Interviewer: The target is a bacterial DUF2283 domain-containing protein: MSPRKQPIGFEISTSARDDGTIEAVYIYFAHKPVASTREIKGDALLADFDAQGNIIGFEILAPVKFSDILDLVEPPRRAPFEKFVRQAAPPSLVHA

The starting minibinder is: NIPRIYIDGEGMTMEELIAEAERLAREWAEENGGPYEVRYKWDADTNPLEITIIDADGNIIVLFDTVVQ

The two are predicted to dock like this:
């Protein structure tokens, strides 16, 4: 029996007000219930964890640098995470 | 849960698709008001990119679905 392959996929959700102002960006790379949330960089960057303590996503509520996020991503996911997030995350909240 | 607009993104890069989705969302918001959400879903193993624009009531406004190179 082959080992079960972990999918490498991402979802980014950008929330905007009626004037187009970006309020928040959410990035998830596992469809698991959030068991806890931890402040990584004040209230600007939060990390979401499953019940086993694995990181499953980020909540970005104020401007952060991309480097603040990438180091928290598991090594096998980093390259595809960087490719996707650098293109899809709004630059007003996620700086290169 | 029925799409109001479906836009075929064939031949577009990921960057072009994201830019087009942001433009459509802004144009829609200028005409209709209200908060909105843009969701980008990408599978790195098979490279499908799905883009959904969702209004405050949960109605899907724009959907792109393509394989990105």

Designer: All structures and outcomes here are computed predictions, with no laboratory measurement behind them.

Interviewer: What does G33S do to the binder?

Designer: Gly33 sits in a loop, grazing the target's Asp18. Predicted affinity is essentially unchanged. Serine makes no lasting target contact, so that slight touch seems dispensable. The starting design remains the baseline.

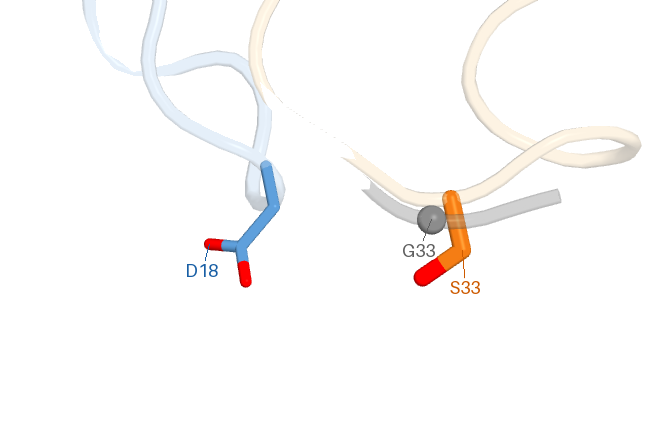
G33S near the target's Asp18, with the old side chain gray, the new one orange and target residues blue. In every panel, a dashed line is a polar contact in that particular model; the text goes by what most predictions agree on, which may be fewer bonds.

Interviewer: And R39Q?

Designer: Arg39, on the binder's first strand, brushes the target's Glu11, Ile12 and Ser13. The mutant is predicted to bind about as well. Glutamine brushes the same residues, suggesting that a positive charge is not essential here. The baseline stays.

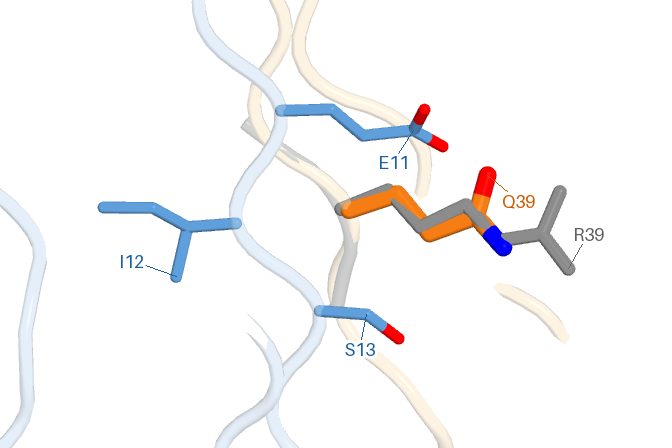
R39Q beside the target's Glu11, Ile12 and Ser13.

Interviewer: What about A25V?

Designer: Ala25 lies in the binder's helix, without steady target contact. The modelled interface improves, and this becomes the baseline. Valine stays clear of the target too, while the binder's Tyr40 and Trp42 lose packing against the target's Ile12 and Lys83, respectively. The contacts don't explain the gain, though valine may fill out the binder's own core.

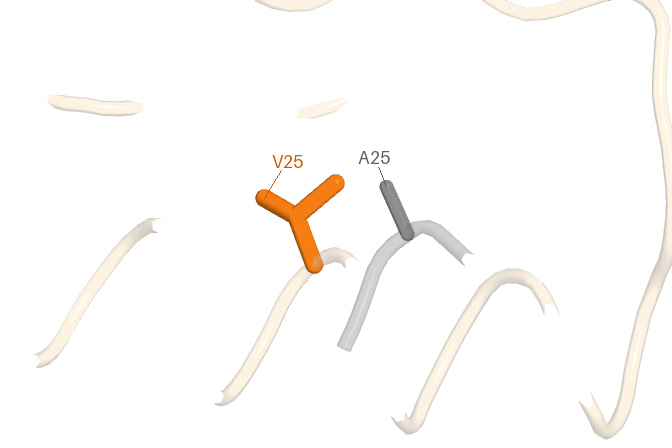
A25V, with no target residue close enough to draw.

Interviewer: How do M14Y and R39Y fare together?

Designer: Met14, in the binder's helix, rests against the target's Phe84 and Gln87. In this baseline, Arg39 packs against the target's Glu11 and forms a salt bridge with it. The pair brings a large predicted loss, with no reliable docking, and is dropped. Either tyrosine might be too bulky, but their effects cannot be separated.

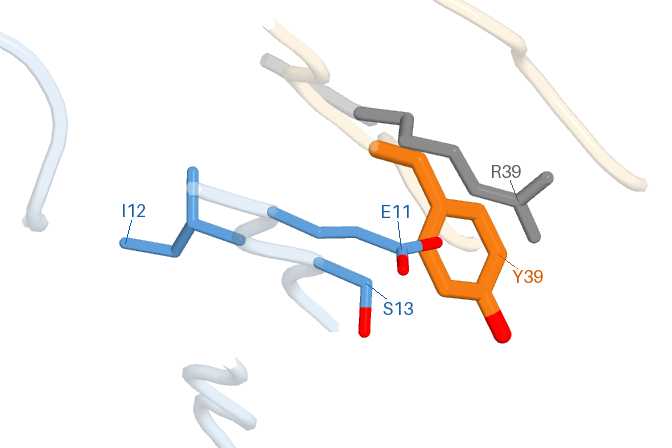
R39Y beside the target's Glu11, Ile12 and Ser13.

Interviewer: What happens with K41R and T66V?

Designer: Lys41, on the first strand, lies against the target's Glu11; Thr66, on the third, has no stable target contact. Predicted affinity is much lower, so neither is kept. The binder's placement becomes uncertain. Arginine preserves the charge and valine roughly preserves the size, so the cause is unclear.

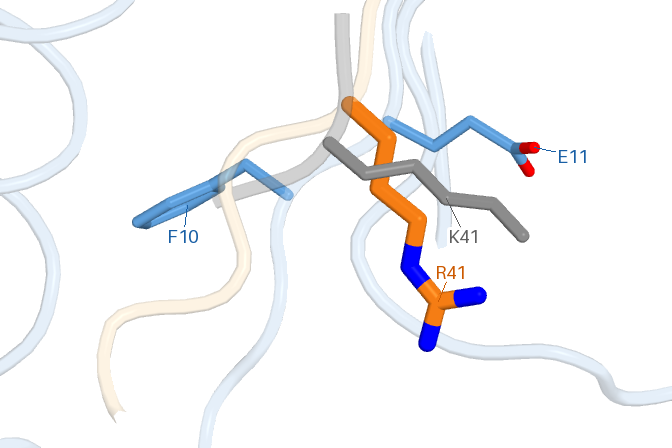
K41R beside the target's Phe10 and Glu11.

Interviewer: Take E15Y with A44W.

Designer: The binder's helical Glu15 makes a backbone hydrogen bond to the target's Gln87. Ala44, in a loop, nestles against the target's Ile8, and their backbones hydrogen-bond. The modelled interface deteriorates sharply, leaving no dependable arrangement, and the baseline holds. Tryptophan could crowd alanine's spot, although the tyrosine may also contribute.

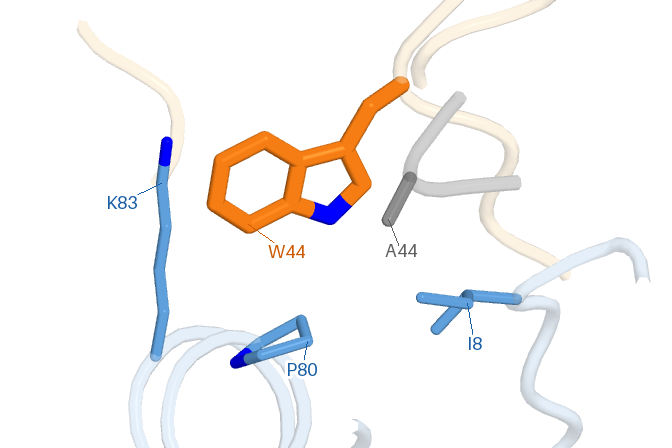
A44W laid onto the earlier design's pose, near the target's Ile8, Pro80 and Lys83.

Interviewer: And A44R alone?

Designer: This replaces the same alanine against the target's Ile8. It is predicted to diminish binding greatly and is discarded. No convincing complex emerges. A long, charged side chain probably fits poorly at this nonpolar contact, and together with the tryptophan mutant it suggests there is little spare room.

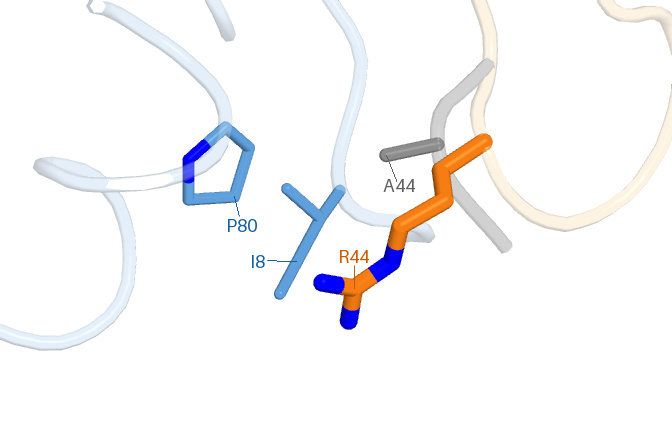
A44R near the target's Ile8 and Pro80.

Interviewer: What does D43G do?

Designer: Asp43, on the first strand, only skims the target's Ile8 and Gly9. The mutant is predicted to bind far worse, with no well-defined position on the target, and is set aside. Such faint contacts hardly explain that. Glycine's flexibility may loosen the strand between the binder's Trp42 and Ala44, both of which pair with the target's backbone.

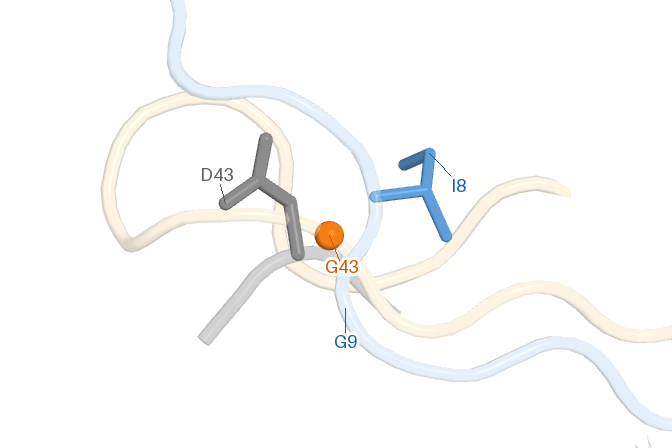
D43G near the target's Ile8 and Gly9.

Interviewer: How about P35A with V38I?

Designer: The binder's loop residue Pro35 leans on the target's Arg17, and Val38, on the first strand, shares a backbone hydrogen bond with the target's Thr14. Predicted affinity stays about level, so the baseline is unchanged. Both new residues keep those contacts, although the binder's Gly34 loses its backbone bond to the target's Asp18. Isoleucine, branched like valine, probably suits the strand similarly.

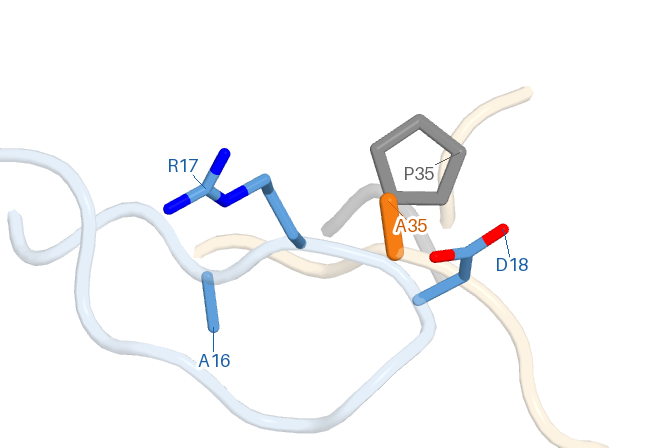
P35A near the target's Ala16, Arg17 and Asp18.

Interviewer: What comes of Y36N and R39K?

Designer: Tyr36, on the first strand, packs against the target's Ala16 and hydrogen-bonds to it backbone to backbone. Arg39 has its salt bridge to the target's Glu11. There is a steep predicted loss and no trustworthy docking, so both are dropped. Since glutamine is tolerated at 39 in the starting design, losing the aromatic ring is the likelier cause, though it isn't isolated.

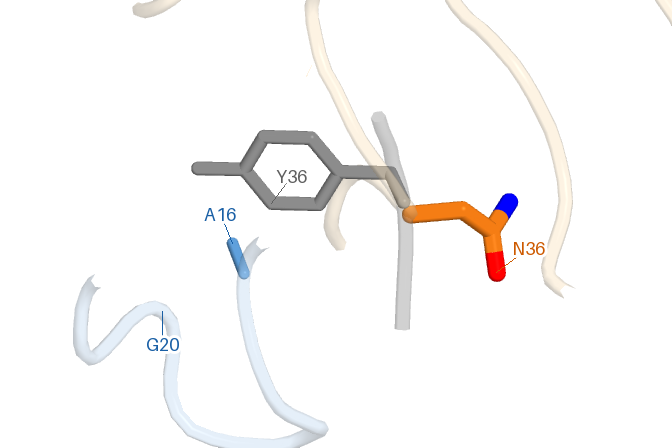
Y36N laid onto the earlier design's pose, near the target's Ala16 and Gly20.

Interviewer: And M14F with E37L?

Designer: Met14 meets the target's Phe84 and Gln87, while Glu37, on the first strand, packs against and hydrogen-bonds to the target's Ser13. Predicted affinity is far lower, and the baseline stands. Phenylalanine keeps methionine's partners and adds the target's Lys83; leucine touches Ser13 but cannot supply the hydrogen bond. The binder's Glu15 and Asp45 also lose hydrogen bonds to the target's Gln87 and Ile8, respectively. The added contact may come at the cost of a shifted fit.

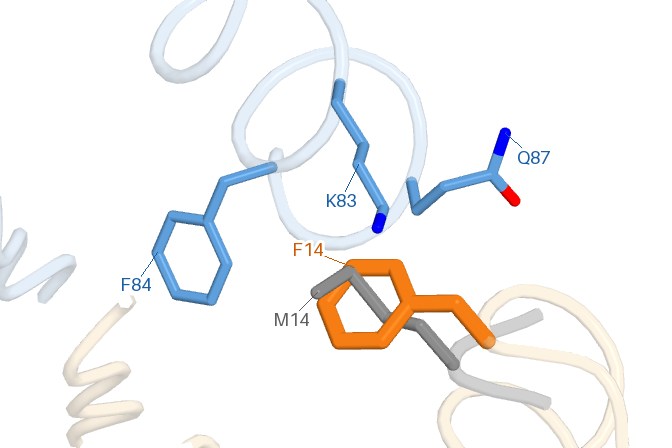
M14F beside the target's Lys83, Phe84 and Gln87.

Interviewer: What about M14Y paired with P35W?

Designer: Methionine lies against the target's Phe84 and Gln87, and proline against its Arg17. The modelled interface deteriorates badly, with no settled placement, so neither carries forward. Every aromatic replacement at 14 so far accompanies a large predicted loss, hinting at crowding, but each comes with another change.

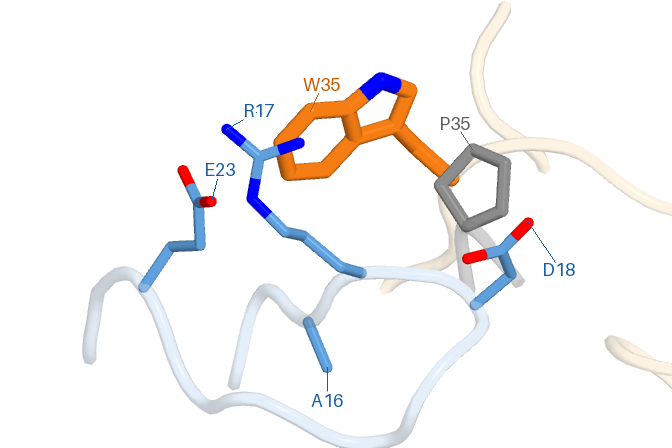
P35W near the target's Ala16, Arg17, Asp18 and Glu23.

Interviewer: How does W42Y fare?

Designer: Trp42, on the first strand, pairs with the backbone of the target's Phe10 and packs against Phe10, Pro80 and Phe84. The replacement is predicted to diminish binding severely and is not kept. The complex no longer takes a reliable shape. Tyrosine's smaller ring and polar hydroxyl probably cover this hydrophobic patch less well than tryptophan's fused rings.

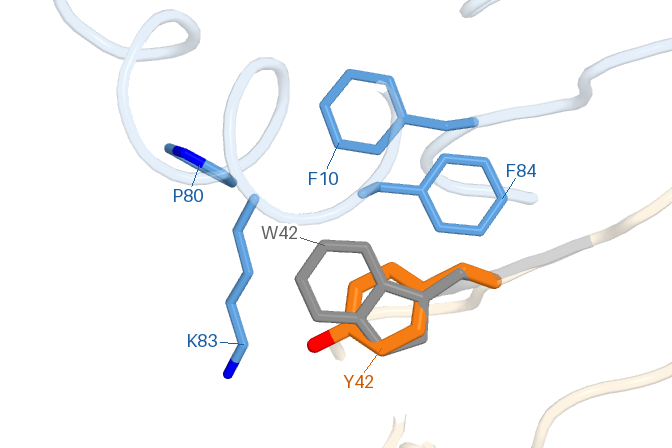
W42Y among the target's Phe10, Pro80, Lys83 and Phe84.

Interviewer: And P35L?

Designer: Here only the proline against the target's Arg17 changes. The mutant is predicted to bind much worse, so the baseline stays. Leucine touches both Ala16 and Arg17 on the target, but the binder's Glu37 loses its packing on the target's Ser13. Alanine is tolerated in its pair, whereas leucine and tryptophan accompany predicted losses, so bulk seems a likelier problem than losing proline's rigidity.

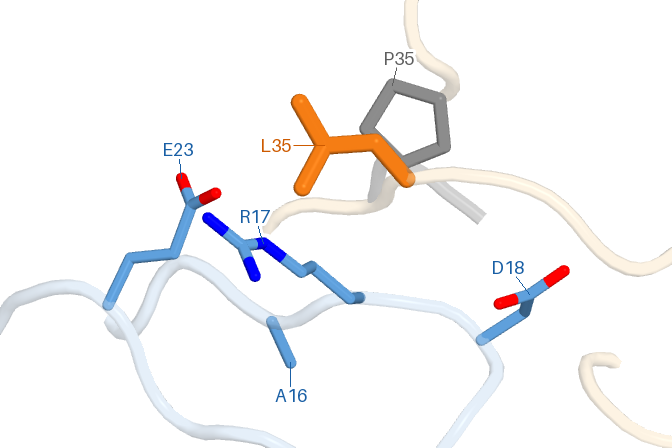
P35L near the target's Ala16, Arg17, Asp18 and Glu23.

Interviewer: What happens when V38I joins I60E?

Designer: Val38 has its backbone bond to the target's Thr14; Ile60, on the third strand, makes no steady target contact. Predicted affinity is higher, and both enter the baseline. Ile38 keeps the bond, and Glu60 stays off the target. The binder's Met14 trades the target's Gln87 for Lys83, while its Glu37 leaves the target's Ser13, hydrogen bond included, to pack on Ser15. These shifts offer no clear explanation, and neither replacement is tested alone.

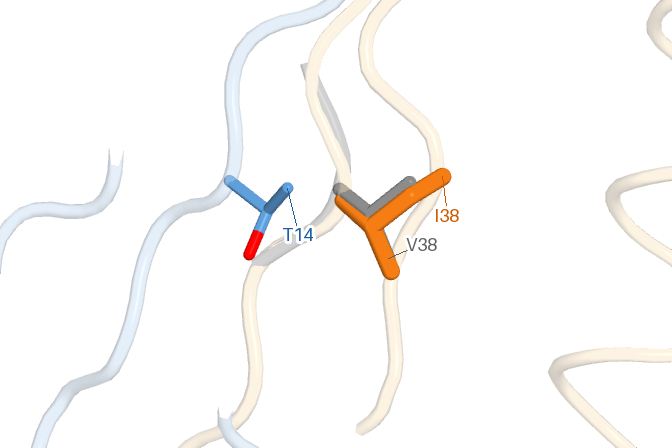
V38I beside the target's Thr14.

Interviewer: What about Y36V and L49K?

Designer: Tyr36 packs and pairs with the target's Ala16, and Leu49, on the second strand, lies against the target's Phe84. The result is a large predicted loss, without credible docking, and both are dropped. Valine offers less surface than tyrosine, while lysine brings charge to a hydrophobic contact. Either could be responsible.

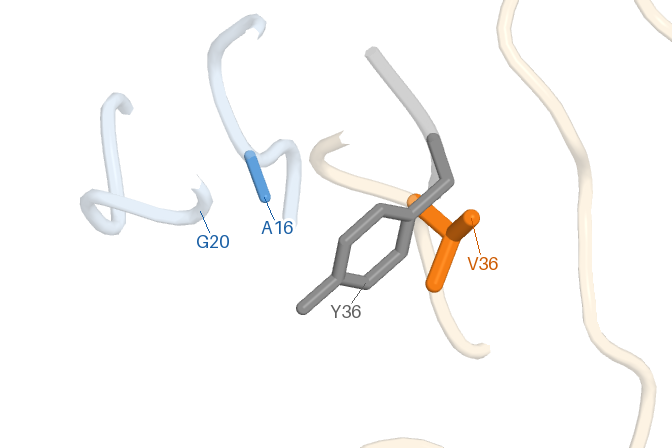
Y36V laid onto the earlier design's pose, near the target's Ala16 and Gly20.

Interviewer: And A29R with P48R?

Designer: Neither Ala29, in the helix, nor Pro48, on the second strand, touches the target steadily. The pair is predicted to boost binding and becomes the baseline. Arg29 reaches the target's Asp19 and Gly20, whereas Arg48 makes no lasting contact. The binder's Met14 returns from the target's Lys83 to Gln87, and its Gly34 loses the backbone bond to the target's Asp18. A long, positive side chain plausibly suits this acidic loop, but no salt bridge appears, and Arg48 may contribute too.

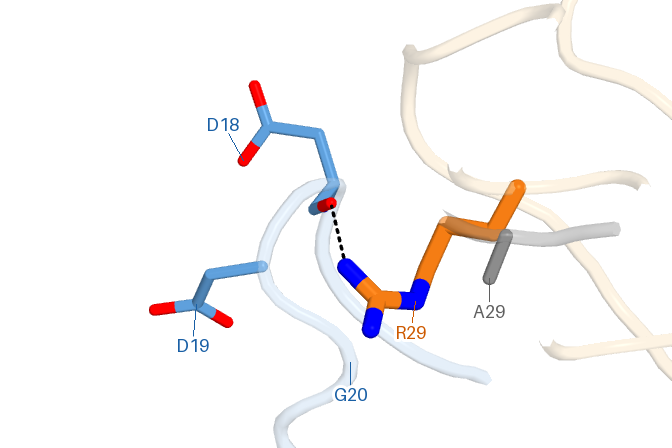
A29R beside the target's Asp18, Asp19 and Gly20.

Interviewer: Which design comes out best overall?

Designer: The one carrying A25V, A29R, V38I, P48R and I60E, which has a confidently modelled interface and is predicted to bind far better than the start: NIPRIYIDGEGMTMEELIAEAERLVREWREENGGPYEIRYKWDADTNRLEITIIDADGNEIVLFDTVVQ

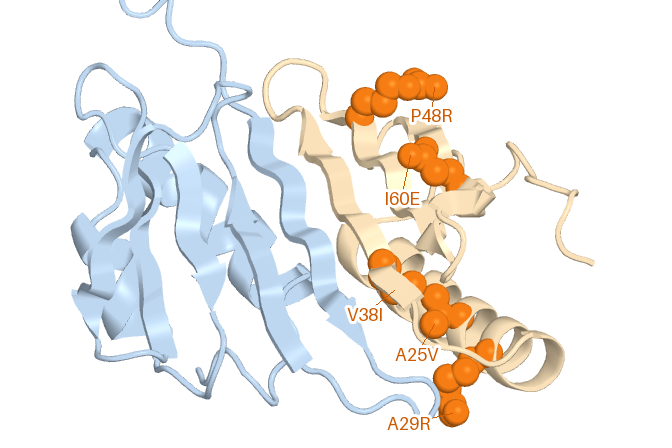
The final complex, with the target pale blue, the binder pale orange and side chains differing from the start as orange spheres.

Interviewer: What does this target want from a binder?

Designer: The predictions favor a strand running alongside the target's own, with binder positions 36, 38, 40, 42 and 44 bonding to the backbones of Ala16, Thr14, Ile12, Phe10 and Ile8, respectively. They favor hydrophobic cover for the target's Phe84 from the binder's Met14, Tyr40, Trp42 and Leu49, with Ile18 against the target's Gln87 and Ala88. Tryptophan at 42 has particularly direct support.

Elsewhere on the binder, they favor small residues at 35 and 44, valine at 25, and valine or isoleucine at 38. From paired replacements, they more tentatively favor tyrosine at 36 and arginine at 29, facing the target's acidic loop. They argue against glycine at 43, bulk at 35 or 44 and, less certainly, aromatic rings at 14 or charge at 49.